Substitutions in a nanobody against a recombinase catalytic domain protein

The target was a resolvase/invertase-type recombinase catalytic domain-containing protein from Zetaproteobacteria.

Target sequence: MLRPAFTQHLADTLLAGKHVNLISPHGRGRRQTLLDLETLLDDVVVRKIDLKREQNKWQSWLEDTLILSVQVIVIIHNFDVYFRSTIELDLERLSQQNNLTFLCIVEHEITHNVYSVQSIILPL

Starting nanobody, numbered sequentially along the chain: EVQLVESGGGLVRAGGSLRLSCAASLRTLPGIVTVVGWFRQDPGKEREFVAAIQWGTGFTSYPDSVKGRFTISKDNARNAVYLQMNNLKPEDTAVYYCAVIEIERYGIDEETYWGQGTQVTVSS

In silico complex, binder last:
């Protein structure tokens, strides 16, 4: 595991139902840490979407995810490139559900969050 | 194949309590999240979500219509799930079904196994 203490803290935060914007500056090497994170998300449903490649699937993907009455950790890649009023408003509405927890991957801090979210910087 | 047996239904006066039980032949499968839940159905209506518990984490979920009145719990040793229903109302009258939902942790596929149902009748 590349960043064991950080990865465990991130997992614990998400499992506690706290929304996170993970700030992964360009070239910091987040891929292995995100793979390691998924091994620590025991017995929860994980849903992933890459907004750079799949934003046109957002509504159907969202509907398939929302019918679950279980704890779901939603990992949204490239969130800072594609945060639009529709997607951000959907997340605001959905952040009020206690079964969904968002991990939004960004390269830069977002200063206009419309819901309660923690910003966490991927360490060196 | 998962097998389920519900019990504990019956007739009760408004304001009363019932405890439903579901014994399930649960299985541990790699990459599968197991949820046990209760659903109810009035004649002529669609099946309604009532309560769920994630077997591995103990995370519980309820709709607003039963929050504070119904409590789902589990017994790991018996592979059993219970629904404590308090302050029952005539609107809670329905056939109650236990369900085991096996959800792919990273995929979109799920398989649901249903019990035969138990009648709950709440009289004025």
């Amino acid at each position: 595991m590349l960043r064991p203490a950080f990865t465990q803290h991130l997992a614990d935060t998400l499992l506690a139902g706290k929304h996170v914007n993970l700030i992964s500056p360009h070239g910091r090497g987040r891929r292995q840490t995100l793979l390691d994170l998924e091994t620590l998300l025991d017995d929860v449903v994980v849903r992933k979407i890459d907004l750079k490649r799949e934003q046109n699937k957002w509504q159907s993907w969202l509907e398939d995810t929302l019918i679950l009455s279980v704890q779901v950790i939603v990992i949204i890649h490239n969130f800072d490139v594609y945060f639009r009023s529709t997607i951000e408003l959907d997340l605001e509405r959905l952040s009020q559900q206690n079964n969904l927890t968002f991990l939004c991957i960004v390269e830069h801090e977002i200063t206009h969050n419309v819901y309660s979210v923690q910003s966490i910087i991927l360490p060196l | 194949e998962v097998q389920l047996v519900e019990s504990g239904g019956g007739l009760v006066r408004a304001g009363g309590s019932l405890r439903l039980s579901c014994a399930a032949s649960l299985r541990t499968l790699p990459g599968i999240v197991t949820v046990v839940g209760w659903f109810r159905q009035d004649p002529g209506k669609e099946r309604e979500f009532v309560a769920a518990i994630q077997w591995g984490t103990g995370f519980t979920s309820y709709p607003d219509s039963v929050k504070g009145r119904f409590t789902i719990s589990k017994d790991n040793a018996r592979n059993a799930v219970y629904l404590q229903m308090n302050n029952l109302k005539p609107e809670d009258t329905a056939v109650y079904y236990c369900a085991v939902i096996e959800i792919e942790r990273y995929g979109i596929d799920e398989e649901t196994y249903w019990g035969q149902g138990t009648q709950v009748t709440v009289s004025s």

All structures and binding outcomes described here were predicted by computation, and none was measured.

1. The first design changed Ile103 to Lys in the nanobody's CDR3, and predicted affinity fell. The substitution put a flexible, charged side chain in place of a branched hydrocarbon. Neither version could be placed reliably on the target, so no contacts explained the loss. The starting sequence remained the template, the design on which further substitutions were made.

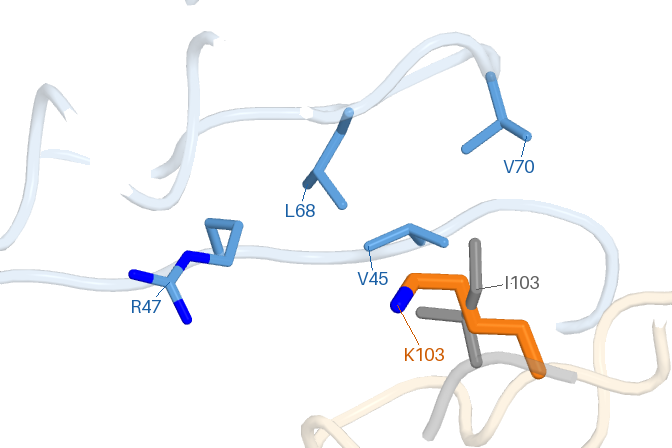
Ile103 to Lys, with the old side chain in gray, the new one in orange, and target Val45, Arg47, Leu68 and Val70 in blue. Only one of the repeated predictions is pictured each time, with dashes for its possible hydrogen bonds; only those that persist from model to model count as bonds in the text.

2. Changing Ile108 to Thr, also in CDR3, left predicted binding essentially unchanged. Threonine kept the branching next to the backbone in a smaller, more polar side chain. The nanobody's position on the target was still uncertain, and the substitution was not kept.

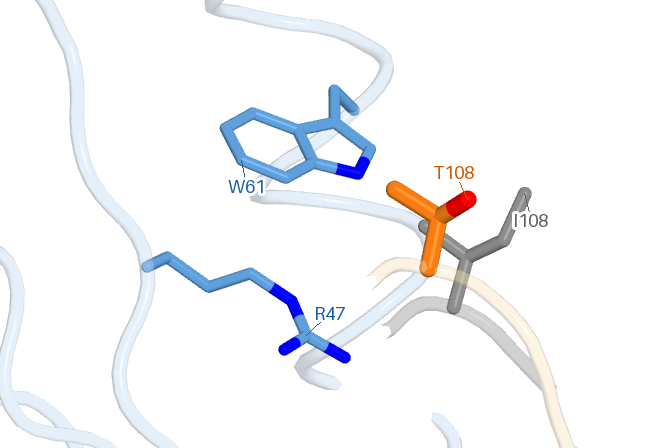
Ile108 to Thr, shown with target Arg47 and Trp61.

3. Two CDR3 neighbors traded places, Arg105 to Tyr and Tyr106 to Arg, and predicted affinity decreased. The loop's composition and net charge were preserved, which suggested that the order of the charged and aromatic residues mattered. There was no dependable model of the complex to show why, and the template stayed the same.

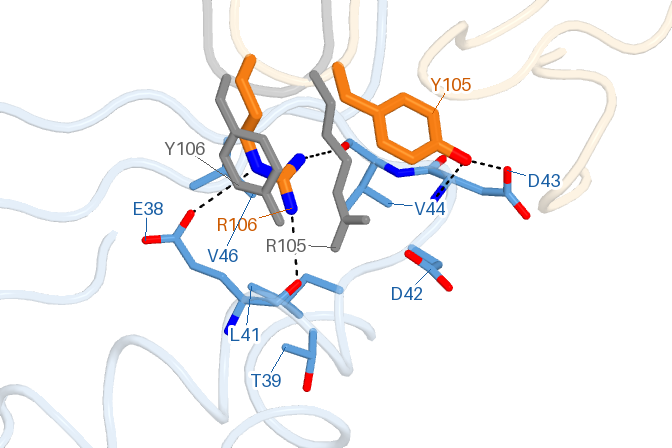
Arg105 to Tyr and Tyr106 to Arg, with target residues including Glu38, Leu41, Val44 and Val46.

4. In CDR2, Gly56 to Asn together with Ser61 to Gly was predicted to be harmless but of no benefit. One site gained a polar side chain and the other lost one. The binding arrangement remained unresolved, and neither substitution was carried forward.

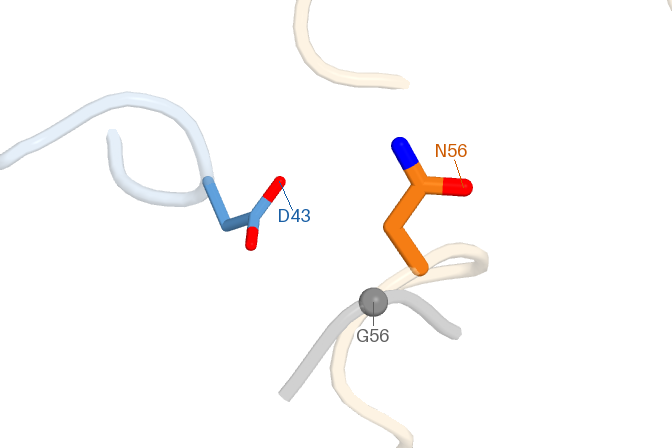
Gly56 to Asn, shown with target Asp43.

5. With Glu110 to Arg in CDR3, predicted affinity rose. The nanobody now took up a well-defined position, with Arg110 resting against Leu68 in a target helix. Arginine's long hydrocarbon stem can cover a leucine, and reversing the charge may also have relieved repulsion from target Asp64, a helical turn away. This design became the template.

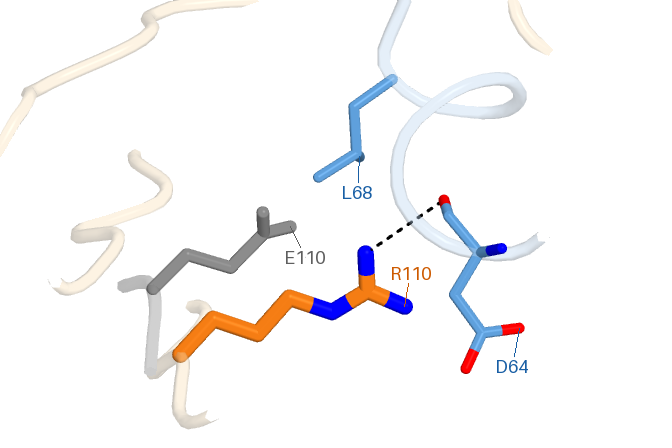
Glu110 to Arg, with target Asp64 and Leu68.

6. Val35 to Ile in CDR1 was computed to be unfavorable. In the template, Val35 sat against Val70 in a target loop, but with isoleucine the complex could no longer be modelled reliably. Isoleucine is similarly hydrophobic and only one carbon larger, so a lack of room seemed the likeliest explanation. Val35 was retained.

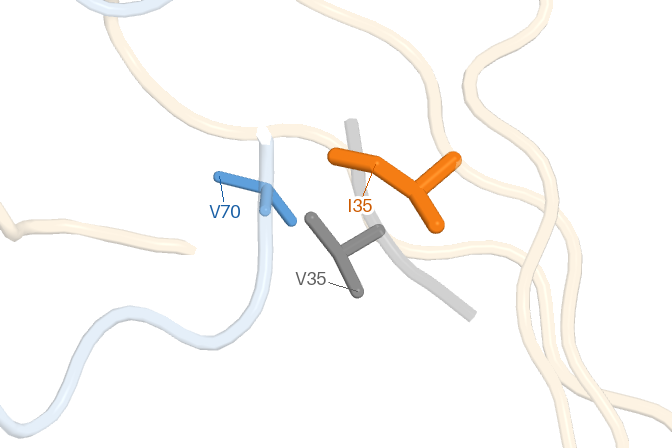
Val35 to Ile, shown with target Val70.

7. Predicted binding was about the same after changing Glu104 to Trp in CDR3. The glutamate had only grazed target Val45 and Arg47, and the tryptophan merely brushed Arg47. This side chain apparently lay at the margin of the interface, where removing a charge and adding a large ring made little difference. The substitution was not adopted.

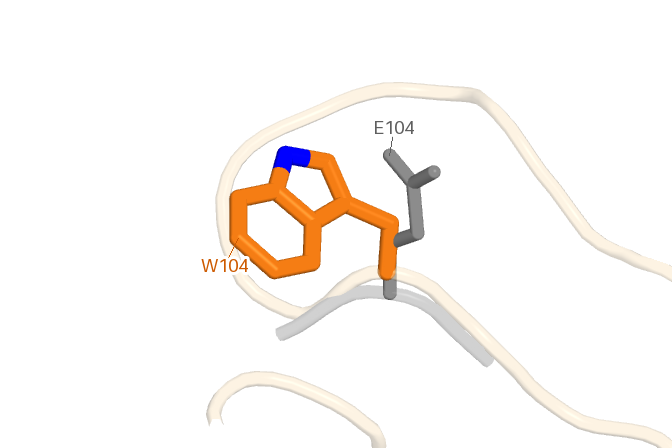
Glu104 to Trp, with no target residue near enough to be drawn.

8. Val35 to Lys in CDR1 was combined with Gln54 to Leu in CDR2, and predicted affinity fell sharply. In the template, Val35 touched target Val70, while Gln54 hydrogen-bonded to the backbone of target Asp43 and Gln71. The new design had no reliable placement. Lysine brought a charge to a hydrophobic contact, and leucine lacked the amide needed for those bonds, so either or both could have been responsible. The pair was discarded.

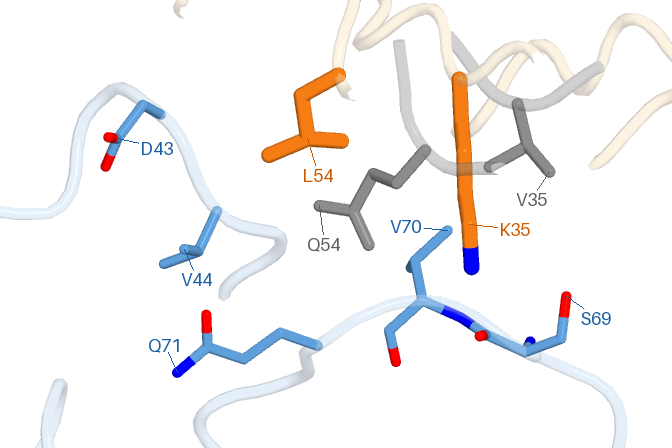
Val35 to Lys and Gln54 to Leu, with target Asp43, Val44, Ser69, Val70 and Gln71.

9. The CDR3 pair Glu104 to Asn and Arg105 to Leu was predicted to be very harmful. Arg105 had reached the backbone of target Leu41 and Val44 with its side chain, while its own backbone hydrogen-bonded to target Val46 and Arg47. After the change, the complex became uncertain. Position 104 had already tolerated tryptophan, so the loss of arginine's hydrogen-bond donors was the more plausible cause, though it was not tested alone. Neither substitution was kept.

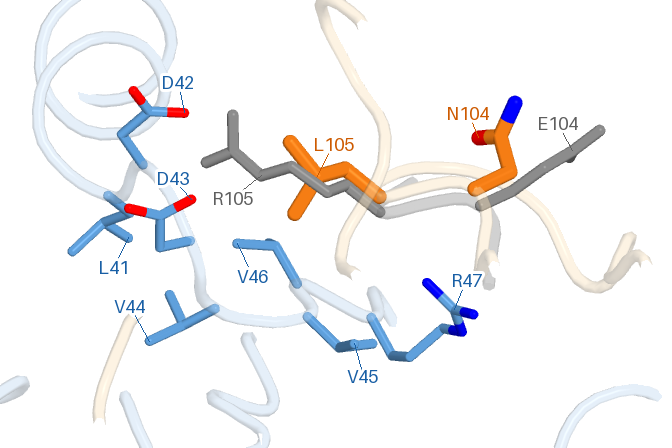
Glu104 to Asn and Arg105 to Leu, with the target stretch from Leu41 to Arg47.

10. Predicted binding was reduced by Tyr106 to Pro in CDR3. The tyrosine had lain against target Glu38 and Val46, whereas the proline design found no convincing position. Proline removed a broad aromatic surface and may also have distorted the backbone beside the hydrogen bonds made by binder Arg105. The template kept Tyr106.

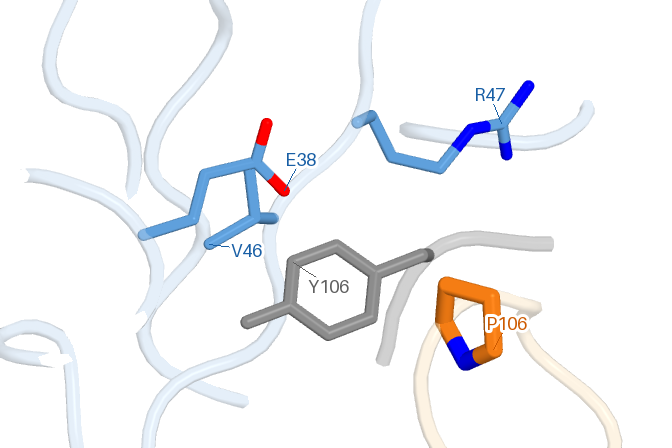
Tyr106 to Pro, shown with target Glu38, Val46 and Arg47.

11. Changing Phe59 to Ile in CDR2 decreased predicted affinity. The phenyl ring had contacted Val70 and Asn99 in separate target loops, and without it the binding arrangement was no longer clear. Hydrophobicity alone seemed insufficient, perhaps because a shorter, branched side chain could not span both loops as a flat ring did. Phe59 stayed.

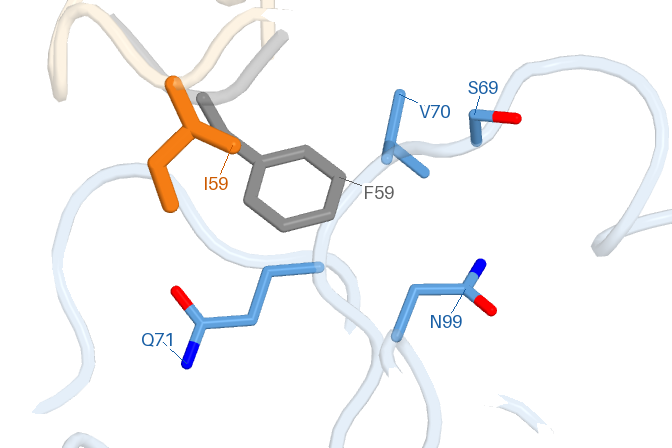
Phe59 to Ile, with target Ser69, Val70, Gln71 and Asn99.

12. Arg105 to Lys and Ile108 to Asn were made together in CDR3, and predicted affinity increased greatly. Lys105 hydrogen-bonded to the backbone of target Glu38 and Leu41, where arginine had reached Leu41 and Val44, and it kept the backbone pairing with Val46. The backbone bond to target Arg47 now came from binder Tyr106 instead of position 105. Asn108 gave up isoleucine's contact with target Trp61 and only skimmed Arg47, while binder Phe59 gained a contact with target Asn98. Lysine's compact charged tip may have suited these backbone carbonyls better, but the gain could not be assigned to either substitution alone. Both entered the template.

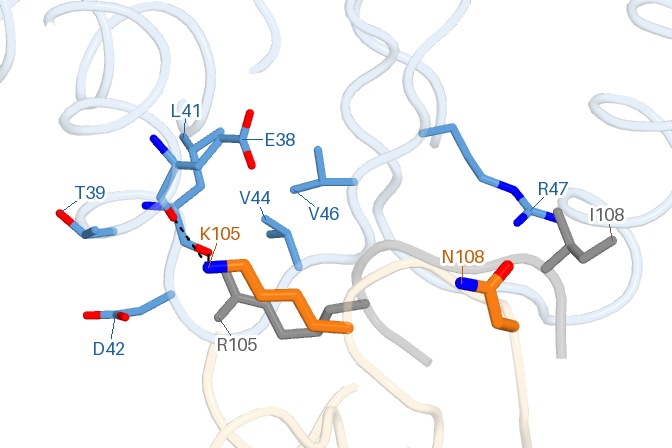
Arg105 to Lys and Ile108 to Asn, with target residues including Glu38, Leu41, Val44, Val46 and Arg47.

13. Thr57 to Lys in CDR2 was predicted to be helpful. Lysine preserved threonine's backbone hydrogen bond and packing with target Asp43, added a bond to the backbone of Asp42, and lay along Val44 and Gln71. Its length and positive charge probably suited this acidic loop. Elsewhere, binder Arg110 formed a salt bridge with target Asp64, and the Lys105 backbone bonded to target Arg47. Binder Phe49 and Ile103 lost their packing against target Ser69 and Leu68, respectively. This design became the template.

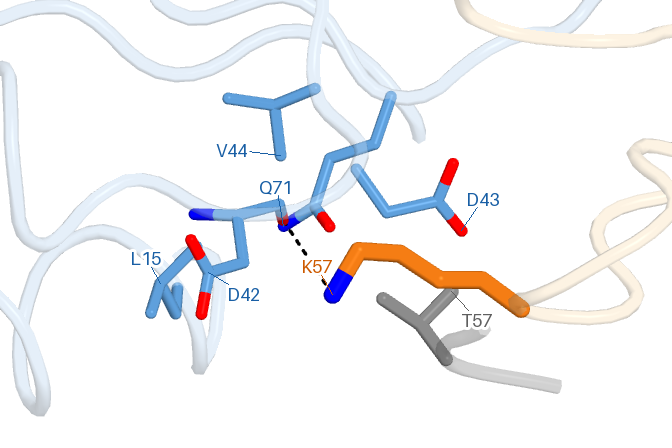
Thr57 to Lys, shown with target Leu15, Asp42, Asp43, Val44 and Gln71.

14. Ser61 to Ile in CDR2 was computed to be roughly neutral. Isoleucine maintained the contact with target Ser69 but could not reproduce serine's hydrogen bond to the backbone of target Ile67. The bonds from binder Lys57 to target Asp42 and from binder Lys105 to target Arg47 also disappeared. The contacts did not explain why these losses cost so little. The template kept serine.

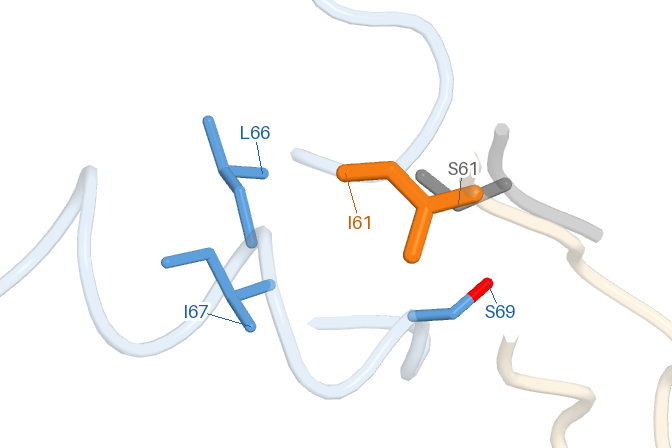
Ser61 to Ile, with target Leu66, Ile67 and Ser69.

15. Predicted affinity held steady with Ile103 to Leu in CDR3. Isoleucine had made only glancing contact with target Val45, Arg47, Leu68 and Val70, whereas leucine settled against Val70. Binder Phe49 gained a contact with target Thr65, and Gln54 a backbone pairing with target Ser69, but Lys57 lost its packing against target Val44. These small rearrangements may have balanced out, and Ile103 was retained.

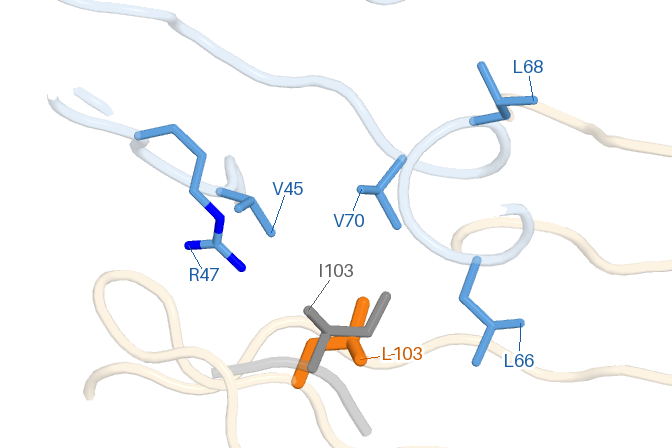
Ile103 to Leu, shown with target Val45, Arg47, Leu66, Leu68 and Val70.

16. After Gln54 to Ser in CDR2, predicted affinity fell. Glutamine had hydrogen-bonded to the backbone of target Asp43 and Gln71 and to the Asp43 side chain, while also touching Val70. Serine kept only the Val70 contact. Although polar, it was probably too short to bridge the two target loops, and the template kept glutamine.

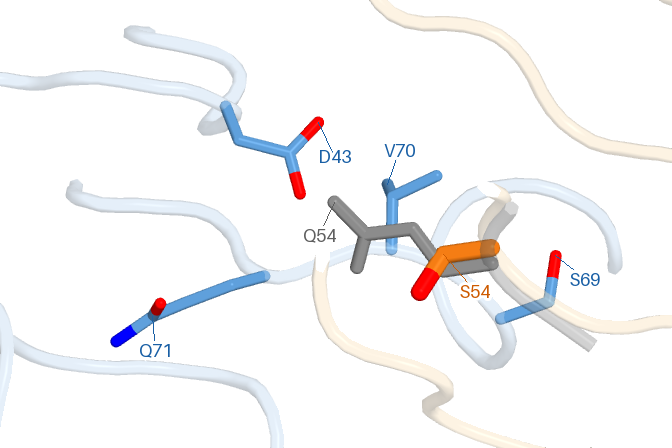
Gln54 to Ser, with target Asp43, Ser69, Val70 and Gln71.

17. Combining Ile101 to Phe with Tyr106 to His in CDR3 was computed to be strongly unfavorable. Phe101 contacted target Leu68 as isoleucine had, and His106 kept tyrosine's contacts with target Glu38 and Val46, even adding a hydrogen bond to Glu38. The losses lay elsewhere: binder Lys57 no longer packed against target Val44 and Gln71, nor Lys105 against target Val46. The altered side-chain shapes may have shifted how the nanobody sat, but neither substitution could be singled out. Both were dropped.

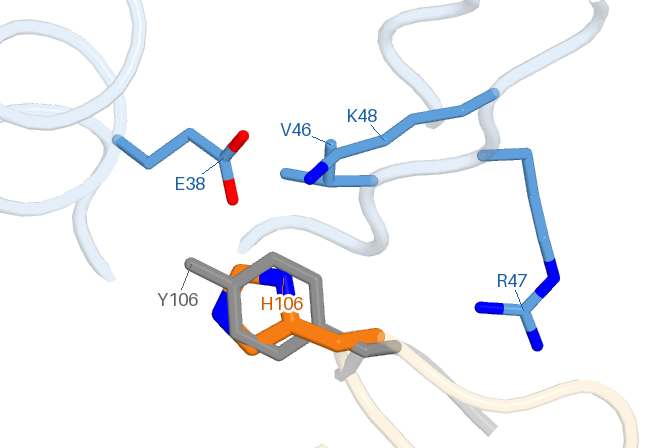
Tyr106 to His, shown with target Glu38, Val46, Arg47 and Lys48.

18. Gln54 to Ile in CDR2 was paired with Ile103 to Tyr in CDR3, and predicted binding was greatly reduced. Ile54 touched target Asp43 but lost glutamine's hydrogen bonds and its contact with target Val70. Tyr103 pressed more fully against target Val45, Leu68 and Val70, while binder Lys57 lost its bond to target Asp42 and its packing against Val44 and Gln71. The missing glutamine bonds fitted the other results at position 54, although the bulky tyrosine may also have contributed. The template was left as it was.

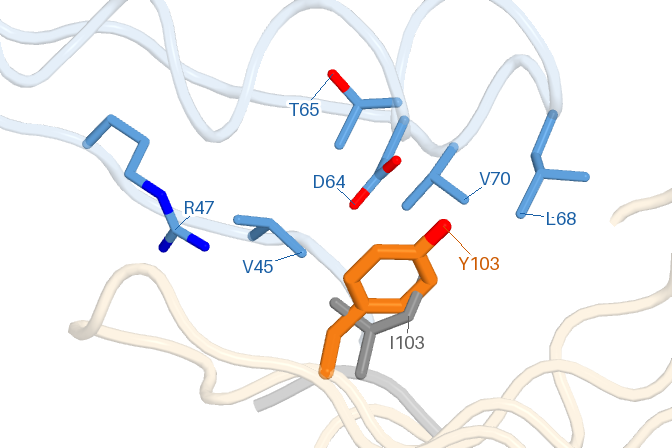
Ile103 to Tyr, with target residues including Val45, Arg47, Leu68 and Val70.

Design 13 was the best overall, carrying Thr57 to Lys, Arg105 to Lys, Ile108 to Asn and Glu110 to Arg. Its predicted binding was greatly improved over the start, and its interface was modelled with confidence.

Final sequence: EVQLVESGGGLVRAGGSLRLSCAASLRTLPGIVTVVGWFRQDPGKEREFVAAIQWGKGFTSYPDSVKGRFTISKDNARNAVYLQMNNLKPEDTAVYYCAVIEIEKYGNDRETYWGQGTQVTVSS

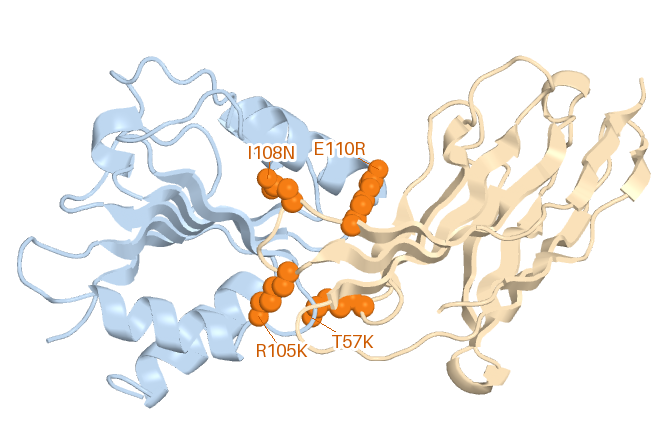
The whole final complex, with the target in pale blue, the nanobody in pale orange, and the side chains that differ from the start as orange spheres.

Against this target, the predictions favored long polar side chains able to reach exposed backbone. Binder Gln54 bridged target Asp43 and Gln71, Lys57 reached target Asp42, and Lys105 reached target Glu38 and Leu41. Positive charge was favored near acidic residues, both at position 57 and at position 110, where arginine paired with target Asp64. The CDR3 backbone also took part, with Lys105 bonding to target Val46 and both Lys105 and Gly107 to target Arg47.

The favored design covered the hydrophobic surface around target Val44, Val45, Leu68 and Val70 with modest aliphatic side chains: Val33, Val35 and Ile101. Aromatic rings were preferred at binder Phe59, finally against target Gln71 and Asn99, and at Tyr106, against target Glu38 and Val46. The binder tolerated isoleucine at 61, leucine at 103 and tryptophan at 104 without predicted gain.

The predictions argued against enlarging Val35, shortening Gln54, removing the ring at 59 or 106, or placing lysine at 103. They also disfavored hydrophobic replacements at 54 and 105, though these appeared only in paired substitutions. At those two positions, the favored side chain was long and ended in a hydrogen-bond donor.